# Reading an Interface One Edit at a Time: A Nanobody Against a DUF1659 Protein

The target is a DUF1659 domain-containing protein from Bacillaceae: MAQTVAAATSLRIYFETGMNEKGDPIYKSKTLSNVKNSATADQLHQAAQAFGSLSEHPVNSVQRNDTFDVIA

The binder is a nanobody, and this is its starting design: DVQLVESGGGLVHPGGSLRLSCAASGRTSSIVAVGWFRQAPGKDREFVAAIFFALDLTYYADSVQGRFTISRDNDKNSVYLQMNSLKPEDTAVYYCAAVAPNTYSDYDSFLIYWGRGTQVTVSS

Co-folded model of the target and the binder:
Amino acid sequence: MAQTVAAATSLRIYFETGMNEKGDPIYKSKTLSNVKNSATADQLHQAAQAFGSLSEHPVNSVQRNDTFDVIA
Amino acid sequence: DVQLVESGGGLVHPGGSLRLSCAASGRTSSIVAVGWFRQAPGKDREFVAAIFFALDLTYYADSVQGRFTISRDNDKNSVYLQMNSLKPEDTAVYYCAAVAPNTYSDYDSFLIYWGRGTQVTVSS
């Protein structure tokens, strides 16, 4: 019987760093690795906002990325 | 409020190591993250490393990745920055900063408390 098993969790934070020549926003991201799979949305949100407070750029959006192994 | 005191700075030869400490006192239970920053003469302050308490998660600037390690000692209300393989370009005043929720705001916001800094000099 095949199963999925959590392998990695990361937190990607997008922030706006400026505008291009056409006036479109330029986004950059930072990825915080080695997040425990048990992390809650509240904990992830708090970490992202704390990161934003420590950086010079406002946080635009925050993503959780999970990778699962598929095994038999 | 929160008071931060850095220590452990000094003079070291290139390739050497130093361990910086950031001791927190006051209302430390509200702190959610601690970061280290540095400022060299004539340059802007730059981010070095951060630790986020609830997740026990660390993050490093590219320039120090693999050489510096940030850690926390809950028993001593202290955060450490282990700096290995030091280079002359690491010379700066190093500051710790603590992040806590702003309880006086209707919006979700954070307050940052800064230490006075400790000098690190890497010179042959």

Residues are numbered sequentially along each chain shown, not by an antibody scheme.

The site on the target combines a helical face with a neighbouring strand and loop. The helices offer greasy side chains (Leu44, Ala47, Ala50, Phe51, Leu54) mixed with polar ones (Gln43, Gln46, Gln49, Ser53). Beside them run Leu32 on a strand and Val35 and Ala39 in loops.

The starting nanobody meets this surface with all three CDRs. In CDR1, Val32 touches Gln46. In CDR2, Phe52 covers Leu32, Ala47, Ala50 and Phe51, while Leu55, Leu57 and Tyr59 extend the contact over the strand and loop. In CDR3, Val99, Phe110 and Ile112 reach the helices, and the framework residue Phe37 meets Leu54.

Structures and binding changes alike are computed by a model that scores predicted interfaces; nothing here is measured. Each trial edits the parent, meaning the best design so far, and an edited design becomes the new parent only if it is predicted to bind better.

## Trial 1: Leu55Trp

Can the CDR2 residue Leu55 grow into a tryptophan? Leu55Trp is predicted to weaken binding, so the parent stays. In the parent, Leu55 nestles against the target's Ala39, Gln43 and Leu44. The model gives no reliable placement for Trp55, so its new contacts are unknown. Tryptophan is greasy too, so size is the likelier problem.

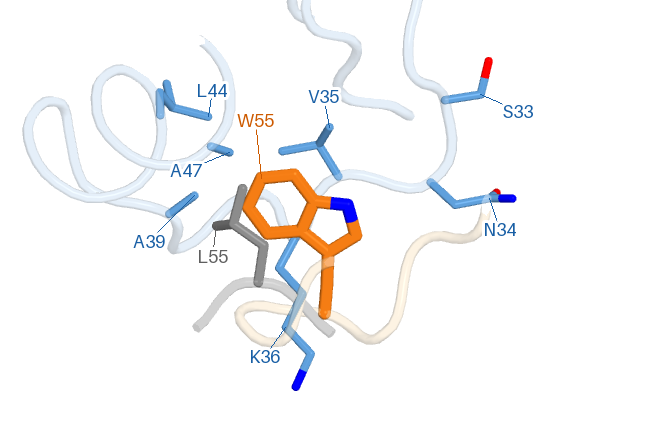
Close-up of Leu55Trp, with the old side chain in gray, the new one in orange and target residues, including Val35, Ala39 and Leu44, in blue. Only one of the repeated predictions is pictured each time, with dashes for its possible hydrogen bonds; some don't hold up in repeat predictions, and the text doesn't count them.

## Trial 2: Val32Tyr and Leu55Asn

What if CDR1 takes an aromatic residue, Val32Tyr, while CDR2 takes a small polar one, Leu55Asn? The pair comes out far behind in the prediction, and the parent is kept. Val32 had touched Gln46, and Leu55 had covered Ala39, Gln43 and Leu44. Neither replacement can be placed with confidence. Polar asparagine probably suits Leu44 poorly, but the trial cannot divide the blame.

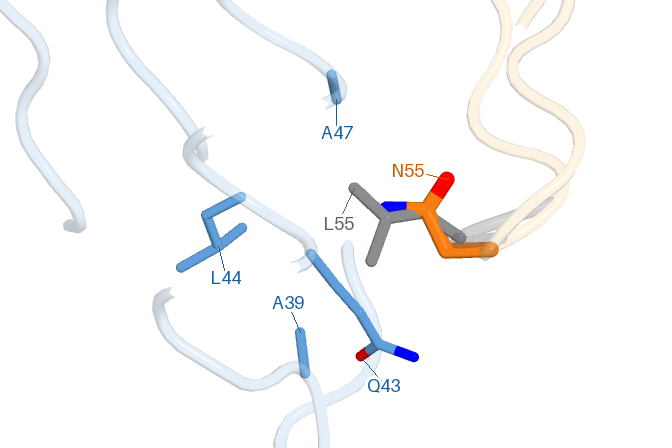
Close-up of Leu55Asn laid onto the earlier design's pose, near the target's Ala39, Gln43, Leu44 and Ala47.

## Trial 3: Phe110Thr

Does CDR3 need the large aromatic ring of Phe110, or will a small polar residue do? Phe110Thr is predicted to strengthen binding and becomes the new parent. Phe110 lay against Gln46 and Gln49; Thr110 instead hydrogen-bonds to the target's Ser53. Elsewhere, Leu55 loses its contact with Ala39. A small polar side chain plausibly suits this polar patch better than a greasy ring.

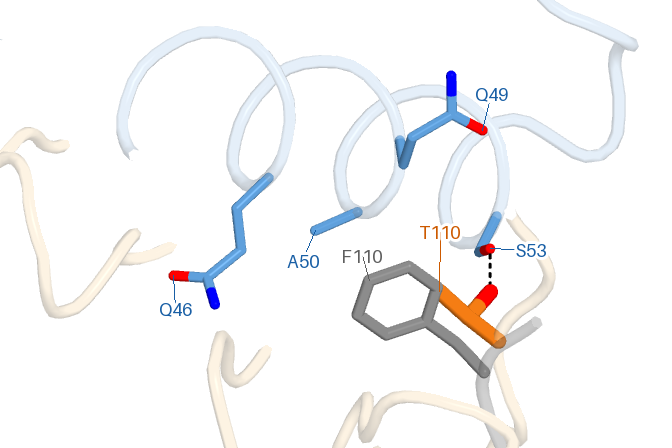
Close-up of Phe110Thr, with the target's Gln46, Gln49, Ala50 and Ser53.

## Trial 4: Gly35Met

Gly35, in CDR1, has no side chain and only grazes Leu54. Could Gly35Met add useful contact there? The edit brings a large predicted loss, and the parent stands. Met35 has no trustworthy modelled position, so the contacts cannot explain the result. One inference is that there is little room here for a side chain.

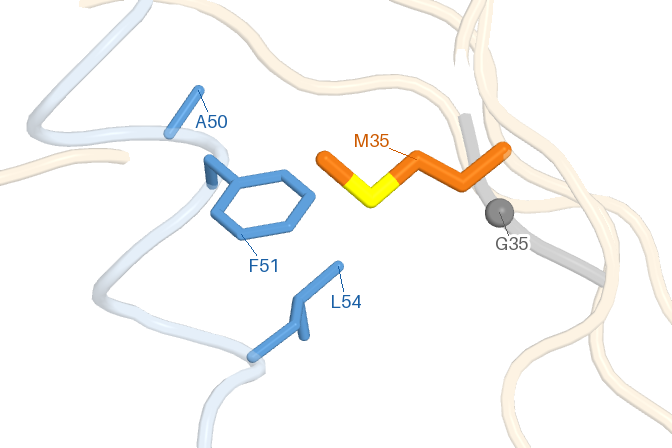
Close-up of Gly35Met, with the target's Ala50, Phe51 and Leu54.

## Trial 5: Gly35Asn and Ile112Val

Does a smaller, polar residue fare differently at position 35, in Gly35Asn, when CDR3 is also trimmed by Ile112Val? Together the edits are predicted to bind much more weakly, and the parent is retained. Ile112 had rested on Ser53, while Gly35 hardly met Leu54. The new poses are too uncertain to read. Asparagine, like methionine, adds bulk where glycine had none, though the valine may share responsibility.

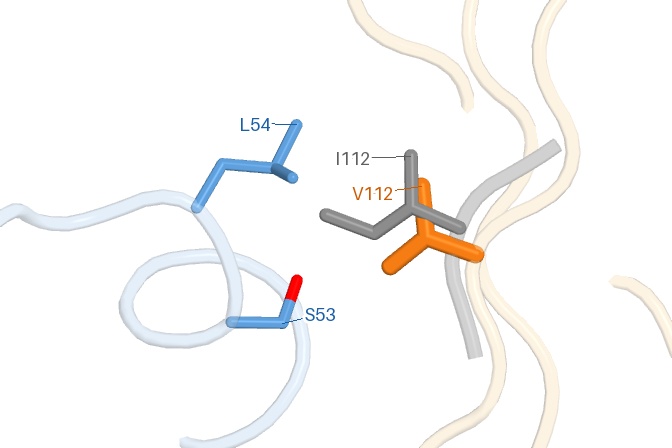
Close-up of Ile112Val, with the target's Ser53 and Leu54.

## Trial 6: Tyr104Asp and Thr110Phe

What happens if phenylalanine returns to position 110, Thr110Phe, alongside Tyr104Asp elsewhere in CDR3? The design comes out behind the parent, which remains in place. Residue 104 has no steady target contact before or after. Phe110 leans on Gln49, and the hydrogen bond from Thr110 to Ser53 is gone. In CDR2, Leu55 regains Ala39, but Ala54 loses Gln43 and Leu57 loses Asn34. The result agrees with the earlier preference for threonine, without isolating it.

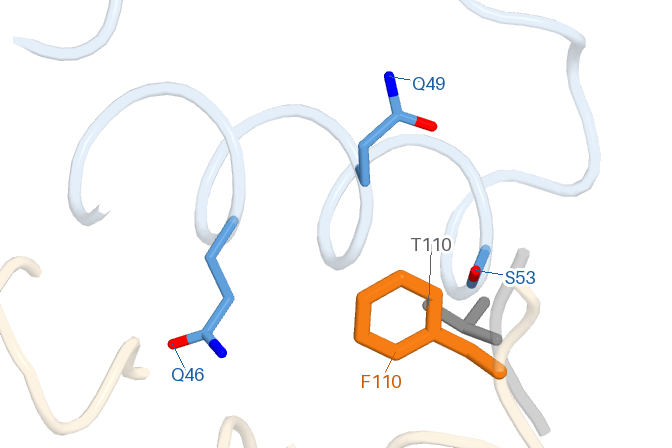
Close-up of Thr110Phe, with the target's Gln46, Gln49 and Ser53.

## Trial 7: Asp108Lys and Thr110Ile

Can CDR3 accept a reversed charge, Asp108Lys, together with a greasy branched residue, Thr110Ile? Binding is predicted to weaken, so the parent carries on. Asp108 had packed against His45 and hydrogen-bonded to it; Lys108 finds no steady partner. Ile110 touches Gln49 but gives up the bond to Ser53. Isoleucine cannot replace that polar interaction, although the lysine may also contribute to the loss.

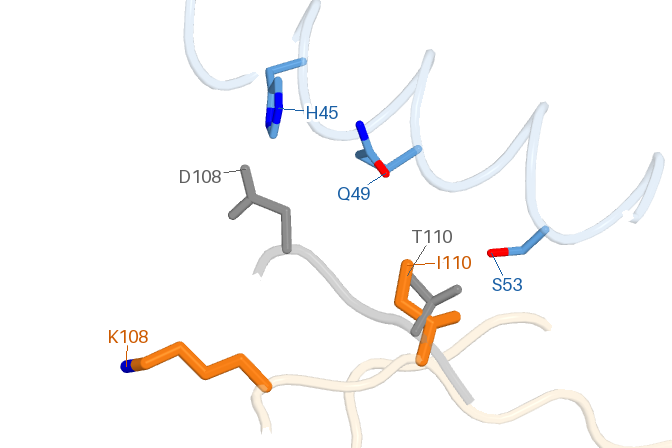
Close-up of Thr110Ile and Asp108Lys, with the target's His45, Gln49 and Ser53.

## Trial 8: Leu55Lys and Thr110Tyr

Would a positive charge in CDR2, Leu55Lys, work beside a larger polar ring in CDR3, Thr110Tyr? This pair suffers a large predicted loss, and the parent is unchanged. Leu55 had been packed on Gln43, Leu44 and Ala47, and Thr110 bonded to Ser53. The model settles on no dependable position for either newcomer. A charged lysine is a plausible mismatch for Leu44 and Ala47, but the two effects remain tangled.

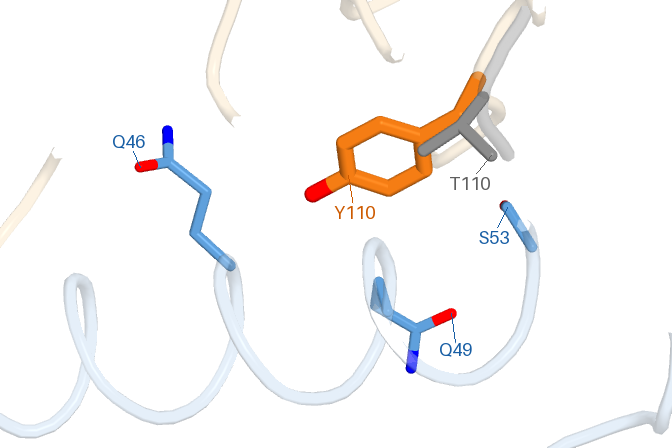
Close-up of Thr110Tyr laid onto the earlier design's pose, near the target's Gln46, Gln49 and Ser53.

## Trial 9: Val32Ile and Leu57Thr

What do a slightly larger greasy residue in CDR1, Val32Ile, and a polar one in CDR2, Leu57Thr, do together? They are predicted to bind more tightly, and the edited design becomes the parent. Ile32 keeps Gln46 and adds Ala50. Leu57 had touched Leu32 and Asn34; Thr57 meets Leu32 and Val35, and its side chain hydrogen-bonds to the backbone of Ser33.

Nearby, Leu55 gains contact with Val35 and a backbone-to-backbone hydrogen bond with Lys36, while the backbone of Ala54 also bonds to Lys36. Threonine's ability to be both greasy and polar may help here, but the gain belongs to the pair.

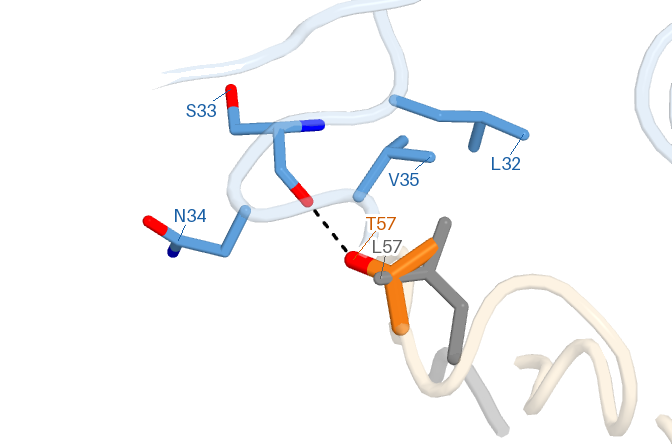
Close-up of Leu57Thr, with the target's Leu32, Ser33, Asn34 and Val35.

## Trial 10: Leu55Arg and Ile112Phe

Does arginine manage at position 55, in Leu55Arg, when CDR3 also gains a ring through Ile112Phe? The prediction puts this design far behind, leaving the parent as it was. Leu55 had covered Val35, Gln43, Leu44 and Ala47 and paired backbone to backbone with Lys36; Ile112 had sat on Ser53. No replacement contacts can be stated with confidence. Arginine's positive charge seems poorly matched to a greasy pocket beside Lys36, though Phe112 may matter too.

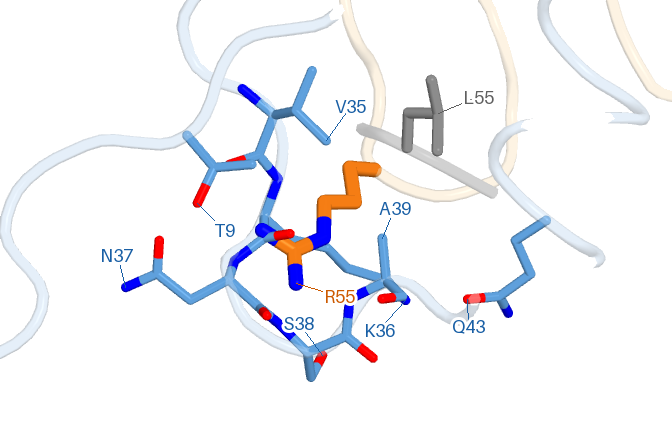
Close-up of Leu55Arg laid onto the earlier design's pose, near the target's Val35, Lys36, Ala39 and Gln43.

## Trial 11: Asp108Tyr

If the acid in CDR3 gives way to an aromatic ring, Asp108Tyr, does predicted binding move? It is essentially unchanged, and the parent is kept. Asp108 hydrogen-bonds to the target's His45, whereas Tyr108 packs against that same residue. One kind of contact seems to stand in for the other, since tyrosine's ring can lie against histidine's.

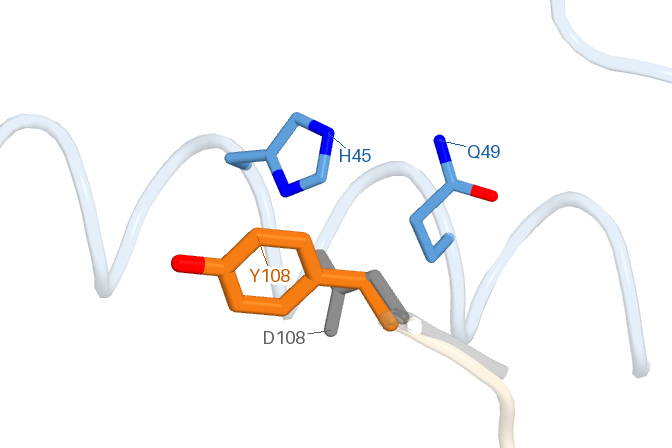
Close-up of Asp108Tyr, with the target's His45 and Gln49.

## Trial 12: Gly35Asp and Tyr59Asn

What follows from placing an acid in CDR1, Gly35Asp, and removing a ring from CDR2, Tyr59Asn? Predicted binding falls sharply, and the parent remains. Tyr59 had spread over Lys30, Thr31, Leu32 and Phe51; Asn59 keeps only Leu32. Asp35 now presses on Leu54, and Phe52 loses Ala50 and Leu54. The salt bridge from the binder's Arg45 to the target's Glu56 also disappears.

New contacts from Thr110 to Gln49, and from Ile112 and Trp114 to Leu54, do not make up for this. Asparagine is too small to cover what tyrosine covered, but Asp35 may be equally costly.

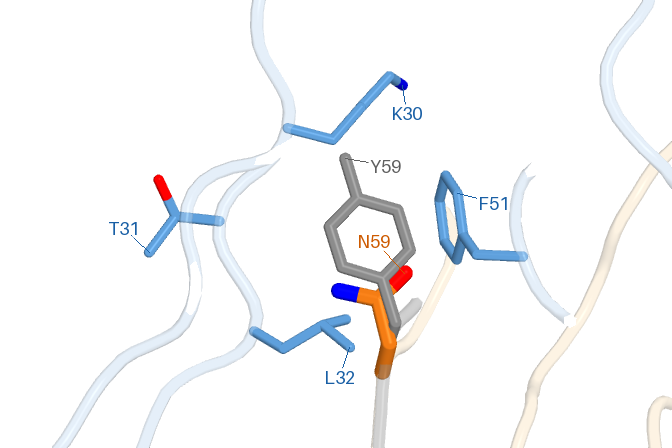
Close-up of Tyr59Asn, with the target's Lys30, Thr31, Leu32 and Phe51.

## Trial 13: Ala97Tyr and Thr110Leu

Can CDR3 gain from more greasy surface, through Ala97Tyr and Thr110Leu? The pair is predicted to weaken binding, and the parent holds. Tyr97 makes a new contact with Leu54, where Ala97 had no steady one, and Phe47 joins it. Yet Phe52 and Val99 both lose Leu54, and the Arg45 salt bridge to Glu56 is lost. Leu110 touches Gln49 in place of the bond to Ser53, which a purely greasy side chain cannot make.

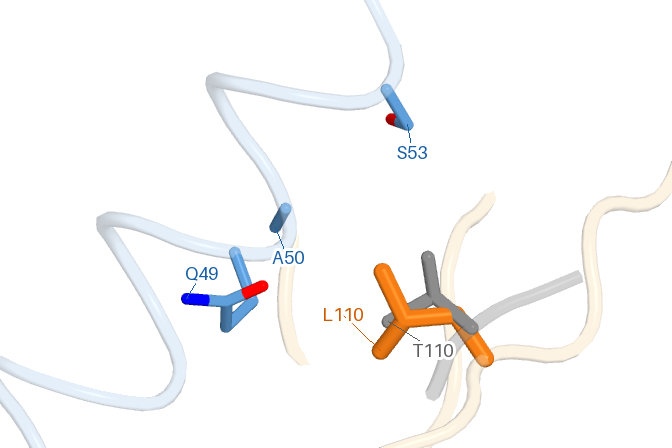
Close-up of Thr110Leu, with the target's Gln49, Ala50 and Ser53.

## Trial 14: Leu55Ile

How much does the exact shape of the greasy residue at position 55 matter in Leu55Ile? Hardly at all in the prediction: the two designs are about level, and the parent stays. Ile55 preserves the contacts with Val35, Gln43, Leu44 and Ala47, along with the backbone pairing to Lys36. Asp56 also comes to rest on Lys36. The two side chains are alike in size and greasiness, which fits the result.

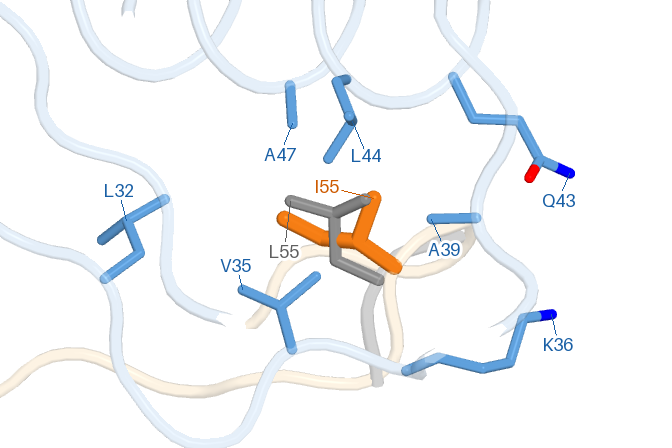
Close-up of Leu55Ile, with the target's Val35, Lys36, Gln43, Leu44 and Ala47.

## Trial 15: Phe52Leu and Leu55Tyr

What if CDR2 loses one ring and gains another, through Phe52Leu and Leu55Tyr? The exchange brings a large predicted loss, so the parent is retained. Phe52 had covered Leu32, Ala47, Ala50, Phe51 and Leu54; Leu52 keeps only Ala47. Tyr55 looks busy, touching Val35, Lys36, Ala39, Gln43 and Leu44 and hydrogen-bonding through its side chain to the backbone of Gln43 and Leu44.

However, the backbone bonds from residues 54 and 55 to Lys36 vanish, as do Thr57's bond to Ser33 and its contact with Val35. Val99 gains only Ser53. Leucine's smaller surface may explain part of the loss, but the edits cannot be separated.

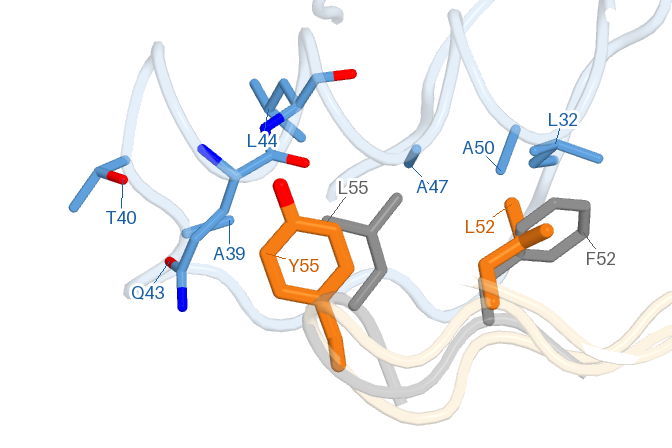
Close-up of Leu55Tyr and Phe52Leu, with the target's Leu32, Gln43, Leu44, Ala47 and Ala50.

## Trial 16: Thr57Gln

Can a longer polar side chain do threonine's job in CDR2, in Thr57Gln? Glutamine comes out behind, and the parent remains. Thr57 bonds to the backbone of Ser33 and touches Leu32 and Val35. Gln57 bonds instead to the backbone of Asn34 and keeps Val35, but not Leu32.

The backbone bonds from residues 54 and 55 to Lys36 are lost, as is the Arg45 salt bridge to Glu56. New contacts from Val99 to Ser53, and from Asp108 and Thr110 to Gln49, do not compensate. Glutamine's extra length probably disturbs this edge.

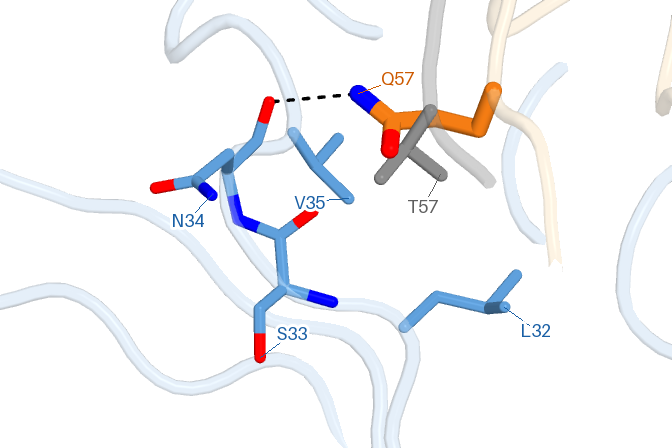
Close-up of Thr57Gln, with the target's Leu32, Ser33, Asn34 and Val35.

## Trial 17: Asp56Ile

Does replacing an acid with a greasy residue at the edge of CDR2, Asp56Ile, change anything? The prediction shows no real difference, and the parent is kept. Asp56 only brushes Asn34, while Ile56 lies against Lys36. The added contact brings no visible benefit, perhaps because Lys36 is charged and isoleucine is not.

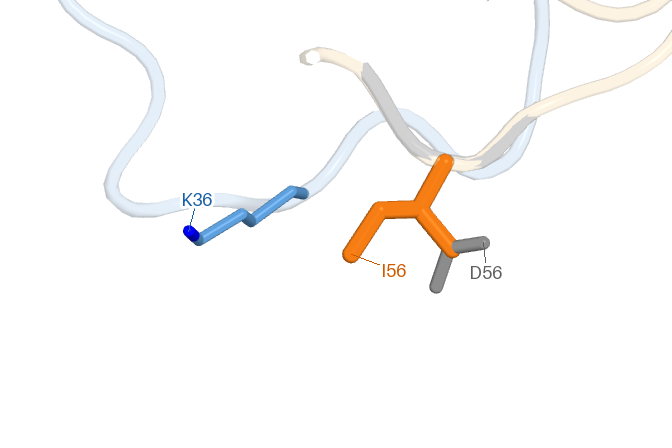
Close-up of Asp56Ile, with the target's Lys36.

## Trial 18: Ala33Leu and Ala54Gln

What do a larger greasy residue in CDR1, Ala33Leu, and a longer polar one in CDR2, Ala54Gln, achieve together? The pair yields a predicted gain and becomes the new parent. Ala33 hardly reached Ala50, whereas Leu33 packs on both Ala50 and Phe51. Gln54 retains its predecessor's contact with Gln43 and backbone bond to Lys36.

Phe47 gains Phe51, Asp56 gains Lys36 and Ile112 gains Leu54. In exchange, Phe52 gives up Ala50 and Leu54, and Arg45 its salt bridge to Glu56. Leucine's added greasy surface is a reasonable explanation, though Gln54 could also contribute.

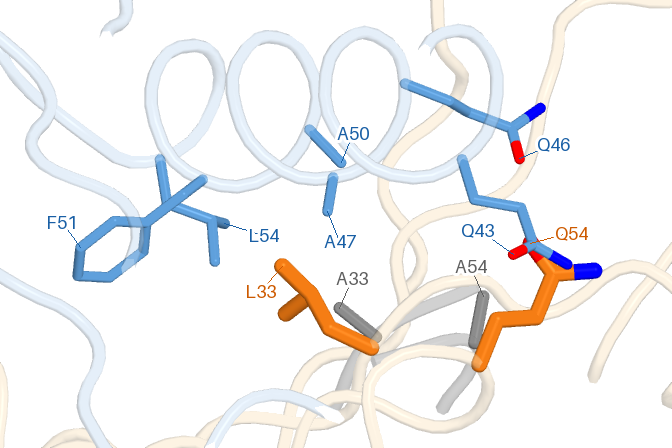
Close-up of Ala54Gln and Ala33Leu, with the target's Gln43, Ala50, Phe51 and Leu54.

## Trial 19: Val99Tyr

Would a tyrosine improve on the compact Val99 in CDR3? Val99Tyr is predicted to weaken binding, and the parent stays. Val99 packs on Ala50 and Leu54; Tyr99 keeps Ala50 but trades Leu54 for Ser53. Leu33 picks up Leu54, without rescuing the design. The bulkier, more polar tyrosine seems a poorer match for Leu54.

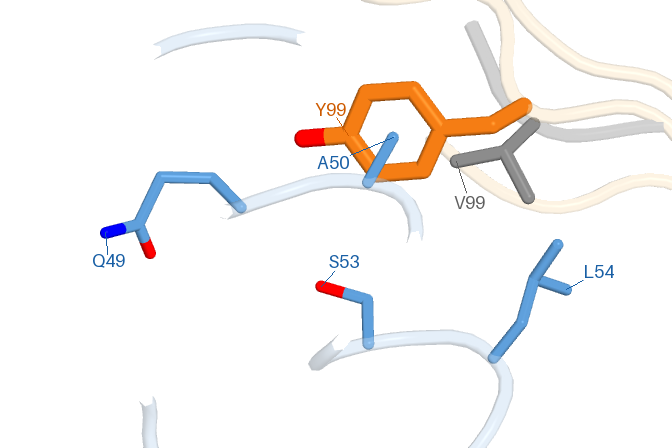
Close-up of Val99Tyr, with the target's Gln49, Ala50, Ser53 and Leu54.

## The best design

The last parent is the overall best, and it is predicted to bind far more tightly than the start: DVQLVESGGGLVHPGGSLRLSCAASGRTSSIILVGWFRQAPGKDREFVAAIFFQLDTTYYADSVQGRFTISRDNDKNSVYLQMNSLKPEDTAVYYCAAVAPNTYSDYDSTLIYWGRGTQVTVSS

It carries Val32Ile, Ala33Leu, Ala54Gln, Leu57Thr and Phe110Thr, and its modelled interface is confident.

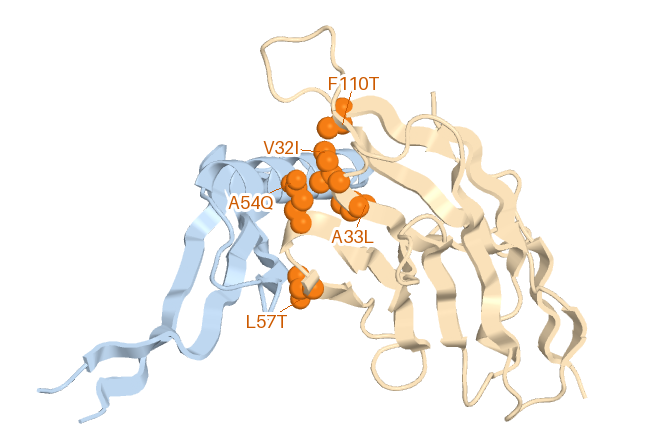
The whole final complex, with the target in pale blue, the binder in pale orange and the side chains that differ from the start shown as orange spheres.

## What this target wants from a binder

The predictions favor a greasy centre with small polar contacts around it. Position 55 needs a medium-sized greasy side chain against Val35, Leu44 and Ala47. Leucine and isoleucine serve equally well, and tryptophan is worse. Asparagine, lysine, arginine and tyrosine all appear in losing pairs, so the case against them is suggestive.

Positions 52 and 59 appear to want their aromatic rings, which cover Leu32 and Phe51, though each was tested only alongside another edit. Isoleucine at 32 and leucine at 33 add greasy contact with Ala50, but each arrived with a partner that may share the credit. Valine at 99 is favored over tyrosine.

Threonine is favored at two places. At 110 it bonds to Ser53 and beats phenylalanine directly; the larger residues tried there later also lose, always in company. At 57 it bonds to the backbone of Ser33 and beats glutamine directly, while its advantage over leucine was seen only in a pair.

Position 35 is best left as glycine: methionine alone is costly, and the designs with asparagine or aspartate also fall far behind. Isoleucine at 112 is a sensible default, since its replacements were tried only in losing pairs. Positions 56 and 108 look more forgiving, although lysine at 108 remains doubtful.

Above all, avoid charge in the greasy pocket, bulk at glycine 35, and edits that gain a contact at the expense of the backbone bonds to Lys36. More contacts do not by themselves mean tighter predicted binding.